# Stepwise mutation of a minibinder against dihydrofolate reductase

The starting design was a 76-residue minibinder that rested two helices against loops and strands of dihydrofolate reductase from the PVC group of bacteria. All structures and outcomes described here were computed predictions, and no binding was measured.

Target sequence: MKLSLIAAMDENKLIGSAEGGLPWQGIEQDRDHFRSYVEGKALLLGRKTFEEMKGWFDTDHRPYILTRDRNYVPEISAKVAFSFDEVIIQAEKERENELVVCGGAAIYERAIDSADLIILTILHSTFIVQSEPKFFPKWDPKKFIEISRREFAPSENNDFGMSIVHLQS

Starting design: NKKELSEEELAELLQEFQKALYKIFKKYGKSKKSIRLMQKFYEMFKKEVKKNPKEAKKIFNMIVKEFEEALKKLNQ

Backbone model:
């Protein structure tokens, strides 16, 4: 089974904050990229990230929620696991071809050493958040090689550009 | 020989700086004025480190201290 991480971050690897919400507005090209990449694939999310996205999911999505709360019951159909290893076992049992890690920071940190692919939207700016900042983990640049890069110019609503890069192990 | 910061070193320094500002900001509560101060001090740090990368640790400590002093005055 292929393990991929997908994230959007600023130039200093900021991915969000403990209270949720992003300092940048939703960017259509990034949103479309995300939707296109994850289509038909299993998605691994932490509980907070899943709850922020629950209105986004439809019946074609297969979310796997990683939480330490054994009493957690999701409002929509989703698989629940209580450790990273349990998620991998469940996904392999379901014969998933790819598991895509969608966040948050703790899940990225747990998964990154096992990842086959890291897909990053890099916003060409730096941001500050009003709650505990969360960052994408460091990776070994000798292990993960950039195989693809797409560049996007600043938009009408944003004075910064962005890149979408693929880093393959 | 470590007189200039690589892109990765600068990013890590800015991460640590943002964490330091948040710890101080948390002590004094959220307001429009304190949020604007945090943003201003973050941009000031980024600018000063790019100008004087060799003094990055000194600049870090100085600006963190100045930020806390500014927040204390704001809440008096």
């Amino acid at each position: 089974m292929k393990l991929s991480l997908i994230a959007a971050m600023d130039e200093n690897k900021l991915i969000g904050s403990a209270e949720g919400g992003l300092p940048w507005q939703g960017i259509e090209q990034d949103r479309d990229h995300f939707r296109s990449y994850v289509e038909g694939k299993a998605l691994l999310l932490g509980r907070k990230t899943f709850e922020e996205m629950k209105g986004w999911f439809d019946t074609d999505h297969r979310p796997y929620i990683l939480t330490r709360d054994r009493n957690y019951v999701p409002e929509i159909s989703a698989k629940v696991a209580f450790s990273f290893d349990e998620v991998i076992i469940q996904a392999e049992k379901e014969r998933e071809n790819e598991l895509v890690v969608c966040g948050g920071a703790a899940i990225y940190e747990r998964a990154i050493d096992s990842a086959d692919l890291i897909i990053l939207t890099i916003l060409h700016s730096t941001f500050i958040v009003q709650s505990e900042p969360k960052f994408f983990p460091k990776w070994d640049p000798k292990k993960f090689i950039e195989i693809s890069r797409r560049e996007f110019a600043p938009s009408e609503n944003n004075d910064f550009g962005m890149s979408i890069v693929h880093l393959q192990s | 020989n470590k007189k200039e910061l690589s892109e990765e070193e600068l990013a890590e320094l800015l991460q640590e700086f943002q964490k330091a500002l948040y710890k101080i900001f948390k002590k004094y509560g959220k307001s429009k004025k304190s949020i604007r101060l945090m943003q201003k001090f973050y941009e000031m740090f980024k600018k000063e480190v790019k100008k004087n990368p060799k003094e990055a640790k000194k600049i870090f400590n100085m600006i963190v201290k100045e930020f806390e002093e500014a927040l204390k005055k704001l809440n008096q």

Helix 1 of the binder ran from target Asn12 and Lys138, past target Phe135, to the target loop around Gln130. Helix 2 lay along the same loop, meeting target Thr126, Ile128 and Gln130. Between the helices, binder Lys30 reached target Glu19 and the backbone of target Gln130.

Each step was made on the baseline, the best design up to that point, and compared with it. Residues belong to the binder unless marked as the target's.

## Step 1: Q15W+Q39M

Gln15 in helix 1 hydrogen-bonded to the backbone of target Asn12 and lay against target Phe135, while Gln39 in helix 2 touched target Ile128. With tryptophan and methionine in their places, the design was predicted to bind far more weakly. It could not be placed reliably on the target. Losing the backbone bond was a plausible cause, although the two mutations were not separated.

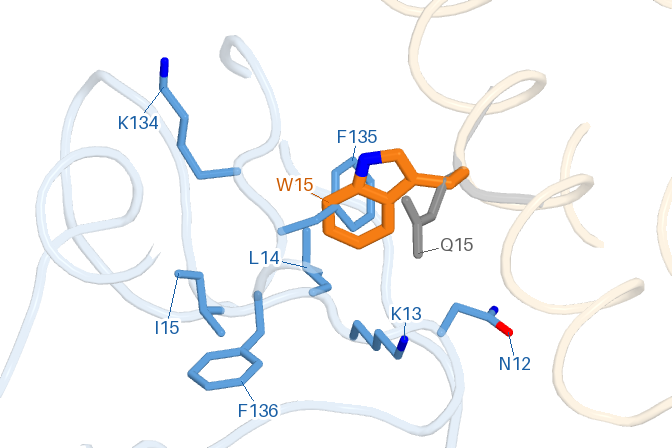
Q15W laid onto the baseline pose, with the old side chain in gray, the new one in orange and target residues, including Asn12 and Phe135, in blue. Only one of the repeated predictions is pictured each time, with dashes for its possible hydrogen bonds; some don't hold up in repeat predictions, and the text doesn't count them.

## Step 2: A11Y+Q18L+L21V+Y22S

Four helix 1 residues changed together. Ala11 had touched target Asn12, Leu21 had grazed target Ile128, and Tyr22 had covered target Gln130 through Pro133. Gln18 had hydrogen-bonded to the backbone of target Phe127 and Val129, amid target Ile128, Pro133 and Phe135. The variant scored far below the baseline. No dependable binding mode emerged, perhaps partly because serine could not replace the broad surface of tyrosine.

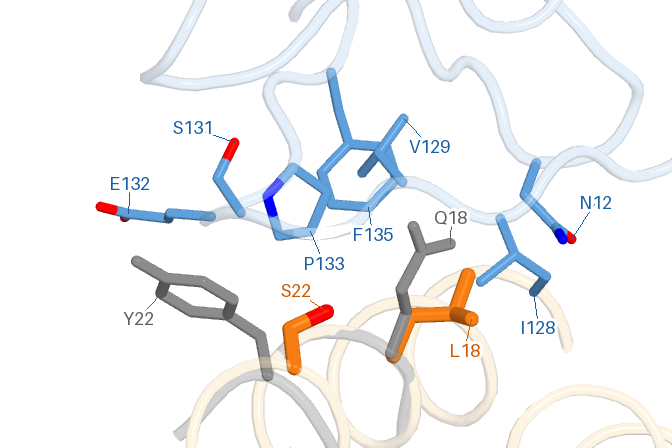
Q18L and Y22S beside target Ile128, Val129, Ser131, Glu132, Pro133 and Phe135.

## Step 3: E8F+E12I

Two helix 1 glutamates became hydrophobic: Glu12, which formed a salt bridge with target Lys138, and Glu8, which only brushed that lysine. The pair was expected to reduce affinity greatly. The binder's position became uncertain, and a likely reason was that neither new side chain could complement the lysine's positive charge.

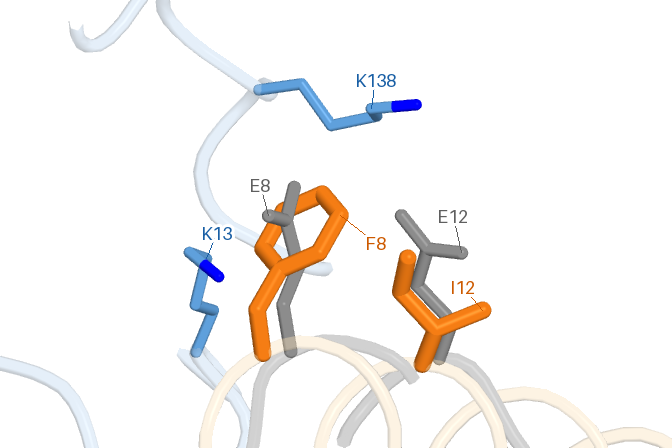
E8F and E12I with target Lys13 and Lys138.

## Step 4: Q15A+K19I+I35T+Y42N

In helix 1, Gln15 and Lys19 both touched target Phe135. In helix 2, Ile35 met target Gln130, and Tyr42 met target Thr126 and Ile128. Gln15 and Tyr42 also hydrogen-bonded to target Asn12. The fourfold mutant came out far behind in the prediction. With no credible complex to inspect, the loss could not be assigned to any one mutation.

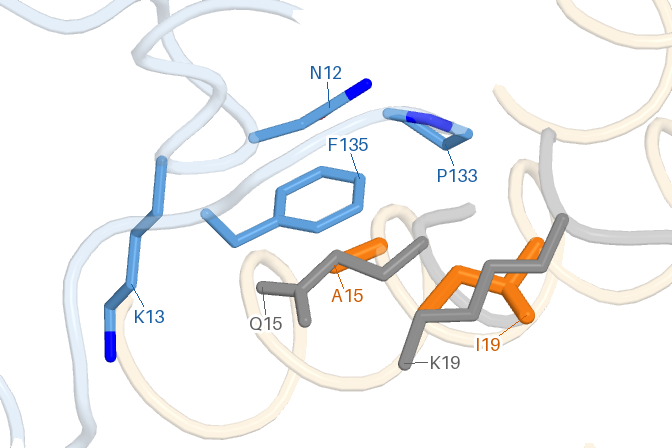
Q15A and K19I near target Asn12, Lys13, Pro133 and Phe135.

## Step 5: I35F

Ile35 in helix 2, whose only partner was target Gln130, became phenylalanine. This mutation was expected to enhance affinity greatly, and the variant became the baseline. The ring kept the existing contact and also reached target Ile128 and Val129. A larger, flatter hydrophobic side chain probably covered a stretch of loop that isoleucine had left open.

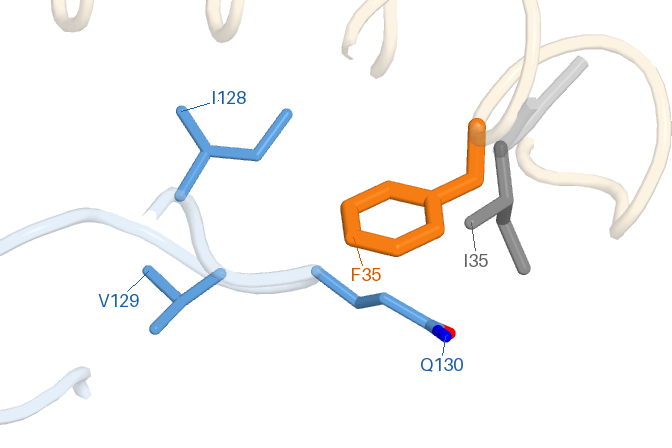
I35F against target Ile128, Val129 and Gln130.

## Step 6: L14N+Q18M

Binder Leu14 in helix 1 leaned on target Asn12, and Gln18 in this baseline hydrogen-bonded to the backbone of target Phe127. Changing them to asparagine and methionine left predicted affinity about the same, so neither mutation was kept. Asn14 added a hydrogen bond to target Asn12, while Met18 lost the backbone bond but retained contact with target Ile128, Pro133 and Phe135. The gain and loss may have cancelled, or both may have been small.

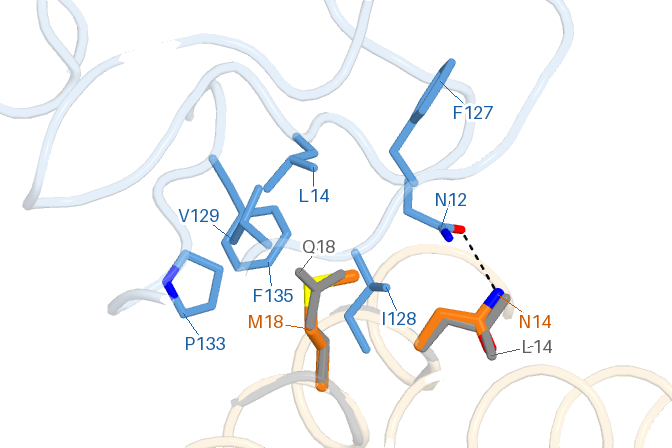
L14N and Q18M with target Asn12, Phe127, Ile128, Pro133 and Phe135.

## Step 7: E8L

Glu8, in marginal contact with target Lys138, was changed to leucine. The variant was expected to be a weaker binder and was set aside. Leu8 merely skimmed target Lys13. Such faint contacts explained little, but a negative charge near two target lysines may have helped even without a steady salt bridge.

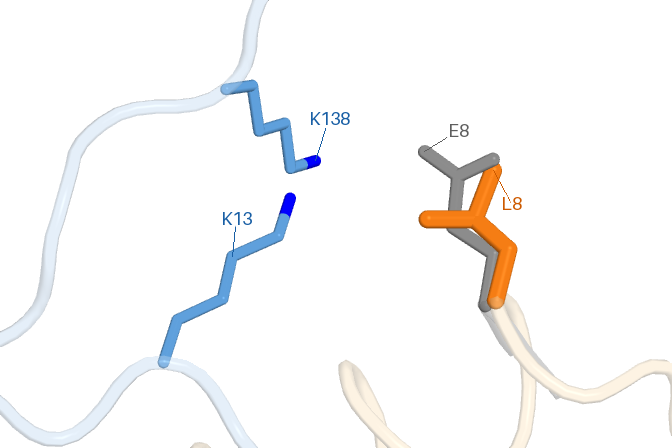
E8L near target Lys13 and Lys138.

## Step 8: L14I

Binder Leu14, resting against target Asn12, was exchanged for isoleucine. The design scored about level with the baseline, which was retained. Ile14 made the same contact, suggesting tolerance of a different branching pattern here. Elsewhere, Gln39 lost touch with target Ile128 at no evident cost.

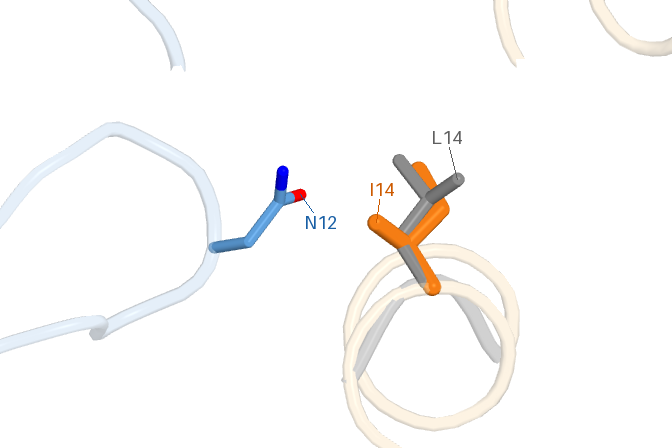
L14I beside target Asn12.

## Step 9: Q18Y+Q39E

Tyrosine replaced Gln18, which was bonded to the backbone of target Phe127, and glutamate replaced Gln39. Both glutamines had touched target Ile128. Together the mutations were expected to reduce affinity sharply. Tyr18 reached target Leu14 and bonded to the backbone of target Val129 instead, while Lys30 lost its bond to target Gln130. The bulky ring may have shifted the fit, or the charge of Glu39 may have been unfavorable against hydrophobic target Ile128.

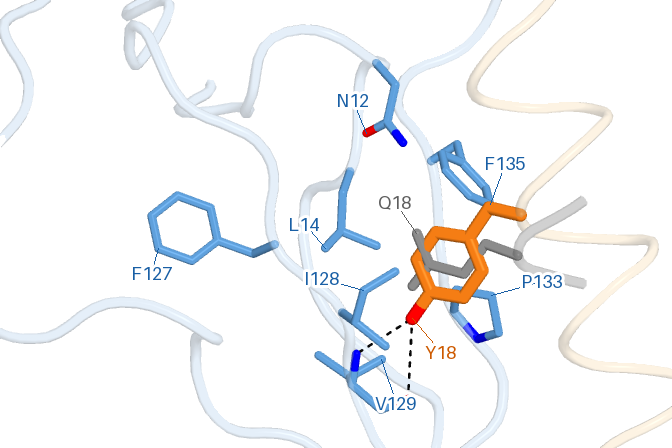
Q18Y among target Leu14, Phe127, Ile128, Val129, Pro133 and Phe135.

## Step 10: Y42F

This mutation removed the hydroxyl of Tyr42, which hydrogen-bonded to target Asn12 while the ring touched target Ile128. Predicted binding was essentially unchanged, and the baseline stood. Phe42 kept the ring contact, and Gln18 gained a bond to the backbone of target Val129. The hydroxyl therefore appeared dispensable, or its loss was offset.

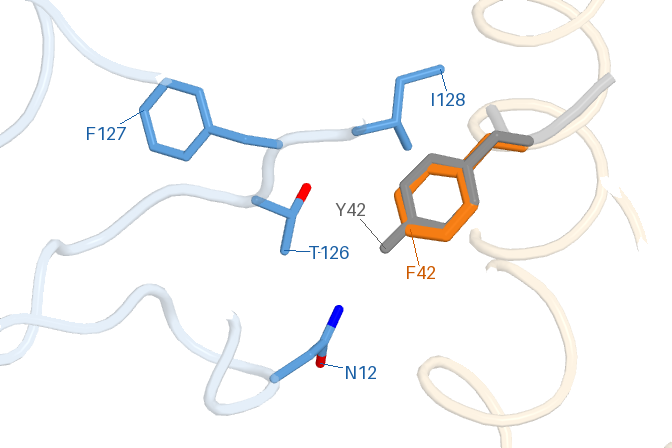
Y42F with target Asn12, Thr126, Phe127 and Ile128.

## Step 11: E12W+F35E

Glu12, the salt-bridge partner of target Lys138, became tryptophan, and Phe35, spanning target Ile128 to Gln130, became glutamate. The result was predicted to bind much more weakly. Trp12 touched the lysine without pairing with its charge, and Glu35 reached only target Gln130. Gln18 gained a bond to target Val129 but left target Phe135, and Lys30 lost its backbone bond. Either mutation could have been costly, since one removed an ion pair and the other hydrophobic cover.

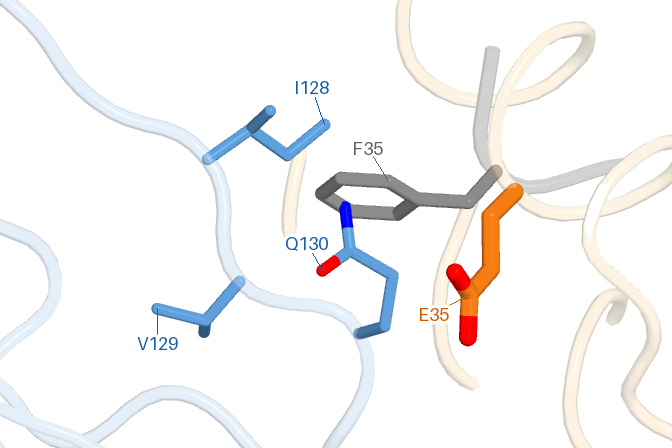
F35E beside target Ile128, Val129 and Gln130.

## Step 12: Q15F

Gln15, which linked the backbone of target Asn12 with target Phe135, was mutated alone to phenylalanine. The variant scored far below the baseline. It found no well-defined position on the target, as had happened with the combinations carrying tryptophan or alanine here. Glutamine's amide probably supplied an anchoring hydrogen bond that these replacements did not reproduce.

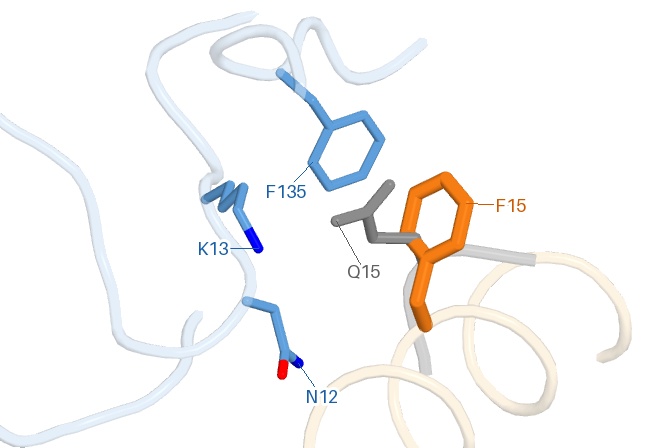
Q15F with target Asn12, Lys13 and Phe135.

## Step 13: Q18H+K19M

Histidine replaced Gln18, the partner of the target Phe127 backbone, and methionine replaced Lys19, which lay against target Phe135. This design was predicted to bind more tightly and became the baseline. His18 kept glutamine's hydrophobic neighbors, added target Leu14 and bonded instead to the backbone of target Val129. Met19 settled on target Glu132 and Pro133, and Glu8 gained a salt bridge with target Lys13.

Tyr18 had made the same contacts as His18, so those alone did not explain the gain. The smaller ring may have fitted better, but the accompanying mutations also differed.

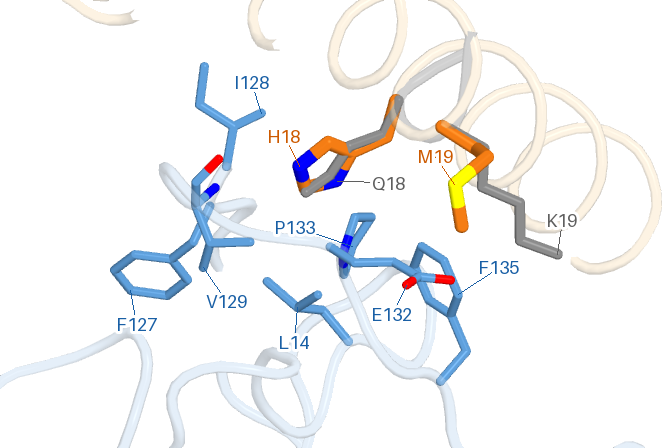
Q18H and K19M among target Leu14, Ile128, Val129, Glu132, Pro133 and Phe135.

## Step 14: Q15V+H18W+Y22I+F25T

Along helix 1, Gln15 and His18 bonded to the backbone of target Asn12 and Val129, respectively. Tyr22 covered target Gln130 through Pro133, and Phe25 touched target Gln130. With all four replaced, the design was expected to be a far weaker binder. Its placement was unreliable, plausibly because backbone bonds and aromatic packing were disturbed at once.

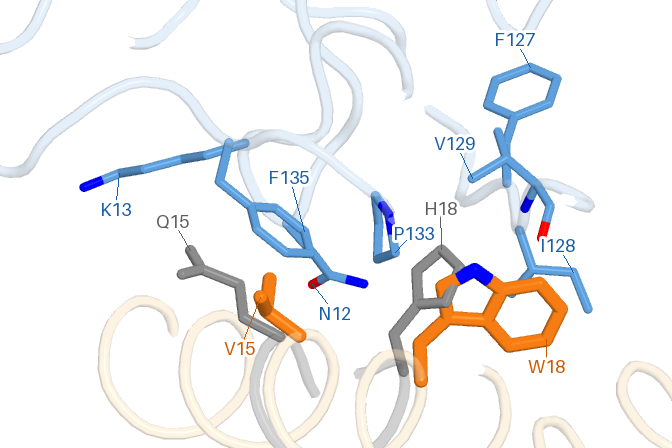
Q15V and H18W laid onto the baseline pose near target Asn12, Ile128, Val129, Pro133 and Phe135.

## Step 15: K3L+A11I+L14N+S34G

Ala11 had only glancing contact with target Glu11 and Asn12, and binder Leu14 rested on the latter. Lys3 in the opening loop and Ser34 in helix 2 had no lasting target partner. The variant came out ahead in the prediction, and all four mutations were kept. Ile11 pressed against target Asn12, Asn14 hydrogen-bonded to it, and Glu8 switched its salt bridge from target Lys13 to Lys138. Leu3 and Gly34 formed no persistent contacts. Closer engagement of target Asn12 was a plausible explanation, although no mutation was isolated and L14N had brought no net gain alongside Q18M.

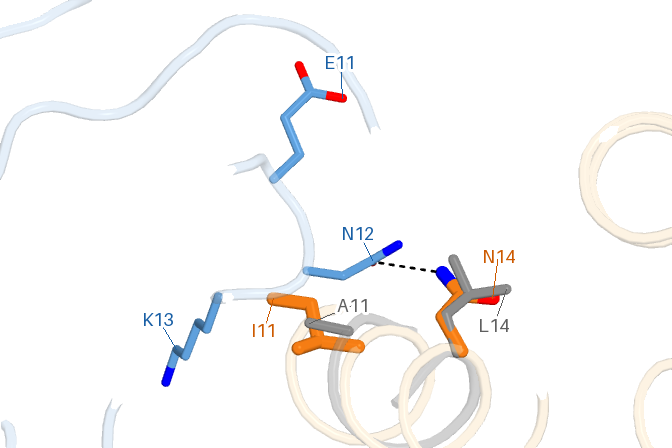
A11I and L14N beside target Glu11, Asn12 and Lys13.

## The final design: K3L+A11I+L14N+Q18H+K19M+S34G+I35F

Best design overall: NKLELSEEELIELNQEFHMALYKIFKKYGKSKKGFRLMQKFYEMFKKEVKKNPKEAKKIFNMIVKEFEEALKKLNQ

This design combined steps 5, 13 and 15. It had a confidently modelled interface and was predicted to bind far more tightly than the starting design.

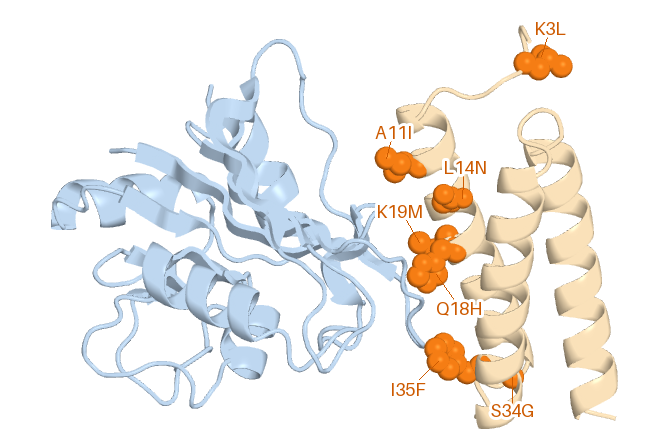
The whole final complex, with the target in pale blue, the binder in pale orange and side chains that differ from the start as orange spheres.

## What the predictions favored

The target loop from Ile128 to Glu132, with neighboring Pro133 and Phe135, was best served by broad, uncharged side chains. The clearest case was binder Phe35, the only isolated improvement. His18 and Met19 were favored as a pair, while Tyr22 and Phe25 covered the loop but were never tested alone.

At target Asn12, the predictions favored keeping Gln15 and its backbone hydrogen bond, with hydrophobic Ile11 and polar Asn14 alongside. Position 14 also tolerated leucine or isoleucine, and position 42 accepted tyrosine or phenylalanine. Near target Lys13 and Lys138, acidic residues were preferred at binder positions 8 and 12.

The predictions argued against replacing Gln15 or making Glu8 hydrophobic. On the less direct evidence of combined mutations, they also disfavored removing the charge of Glu12, placing tyrosine or tryptophan at 18, shrinking Tyr22, and putting a small polar or acidic residue at 35.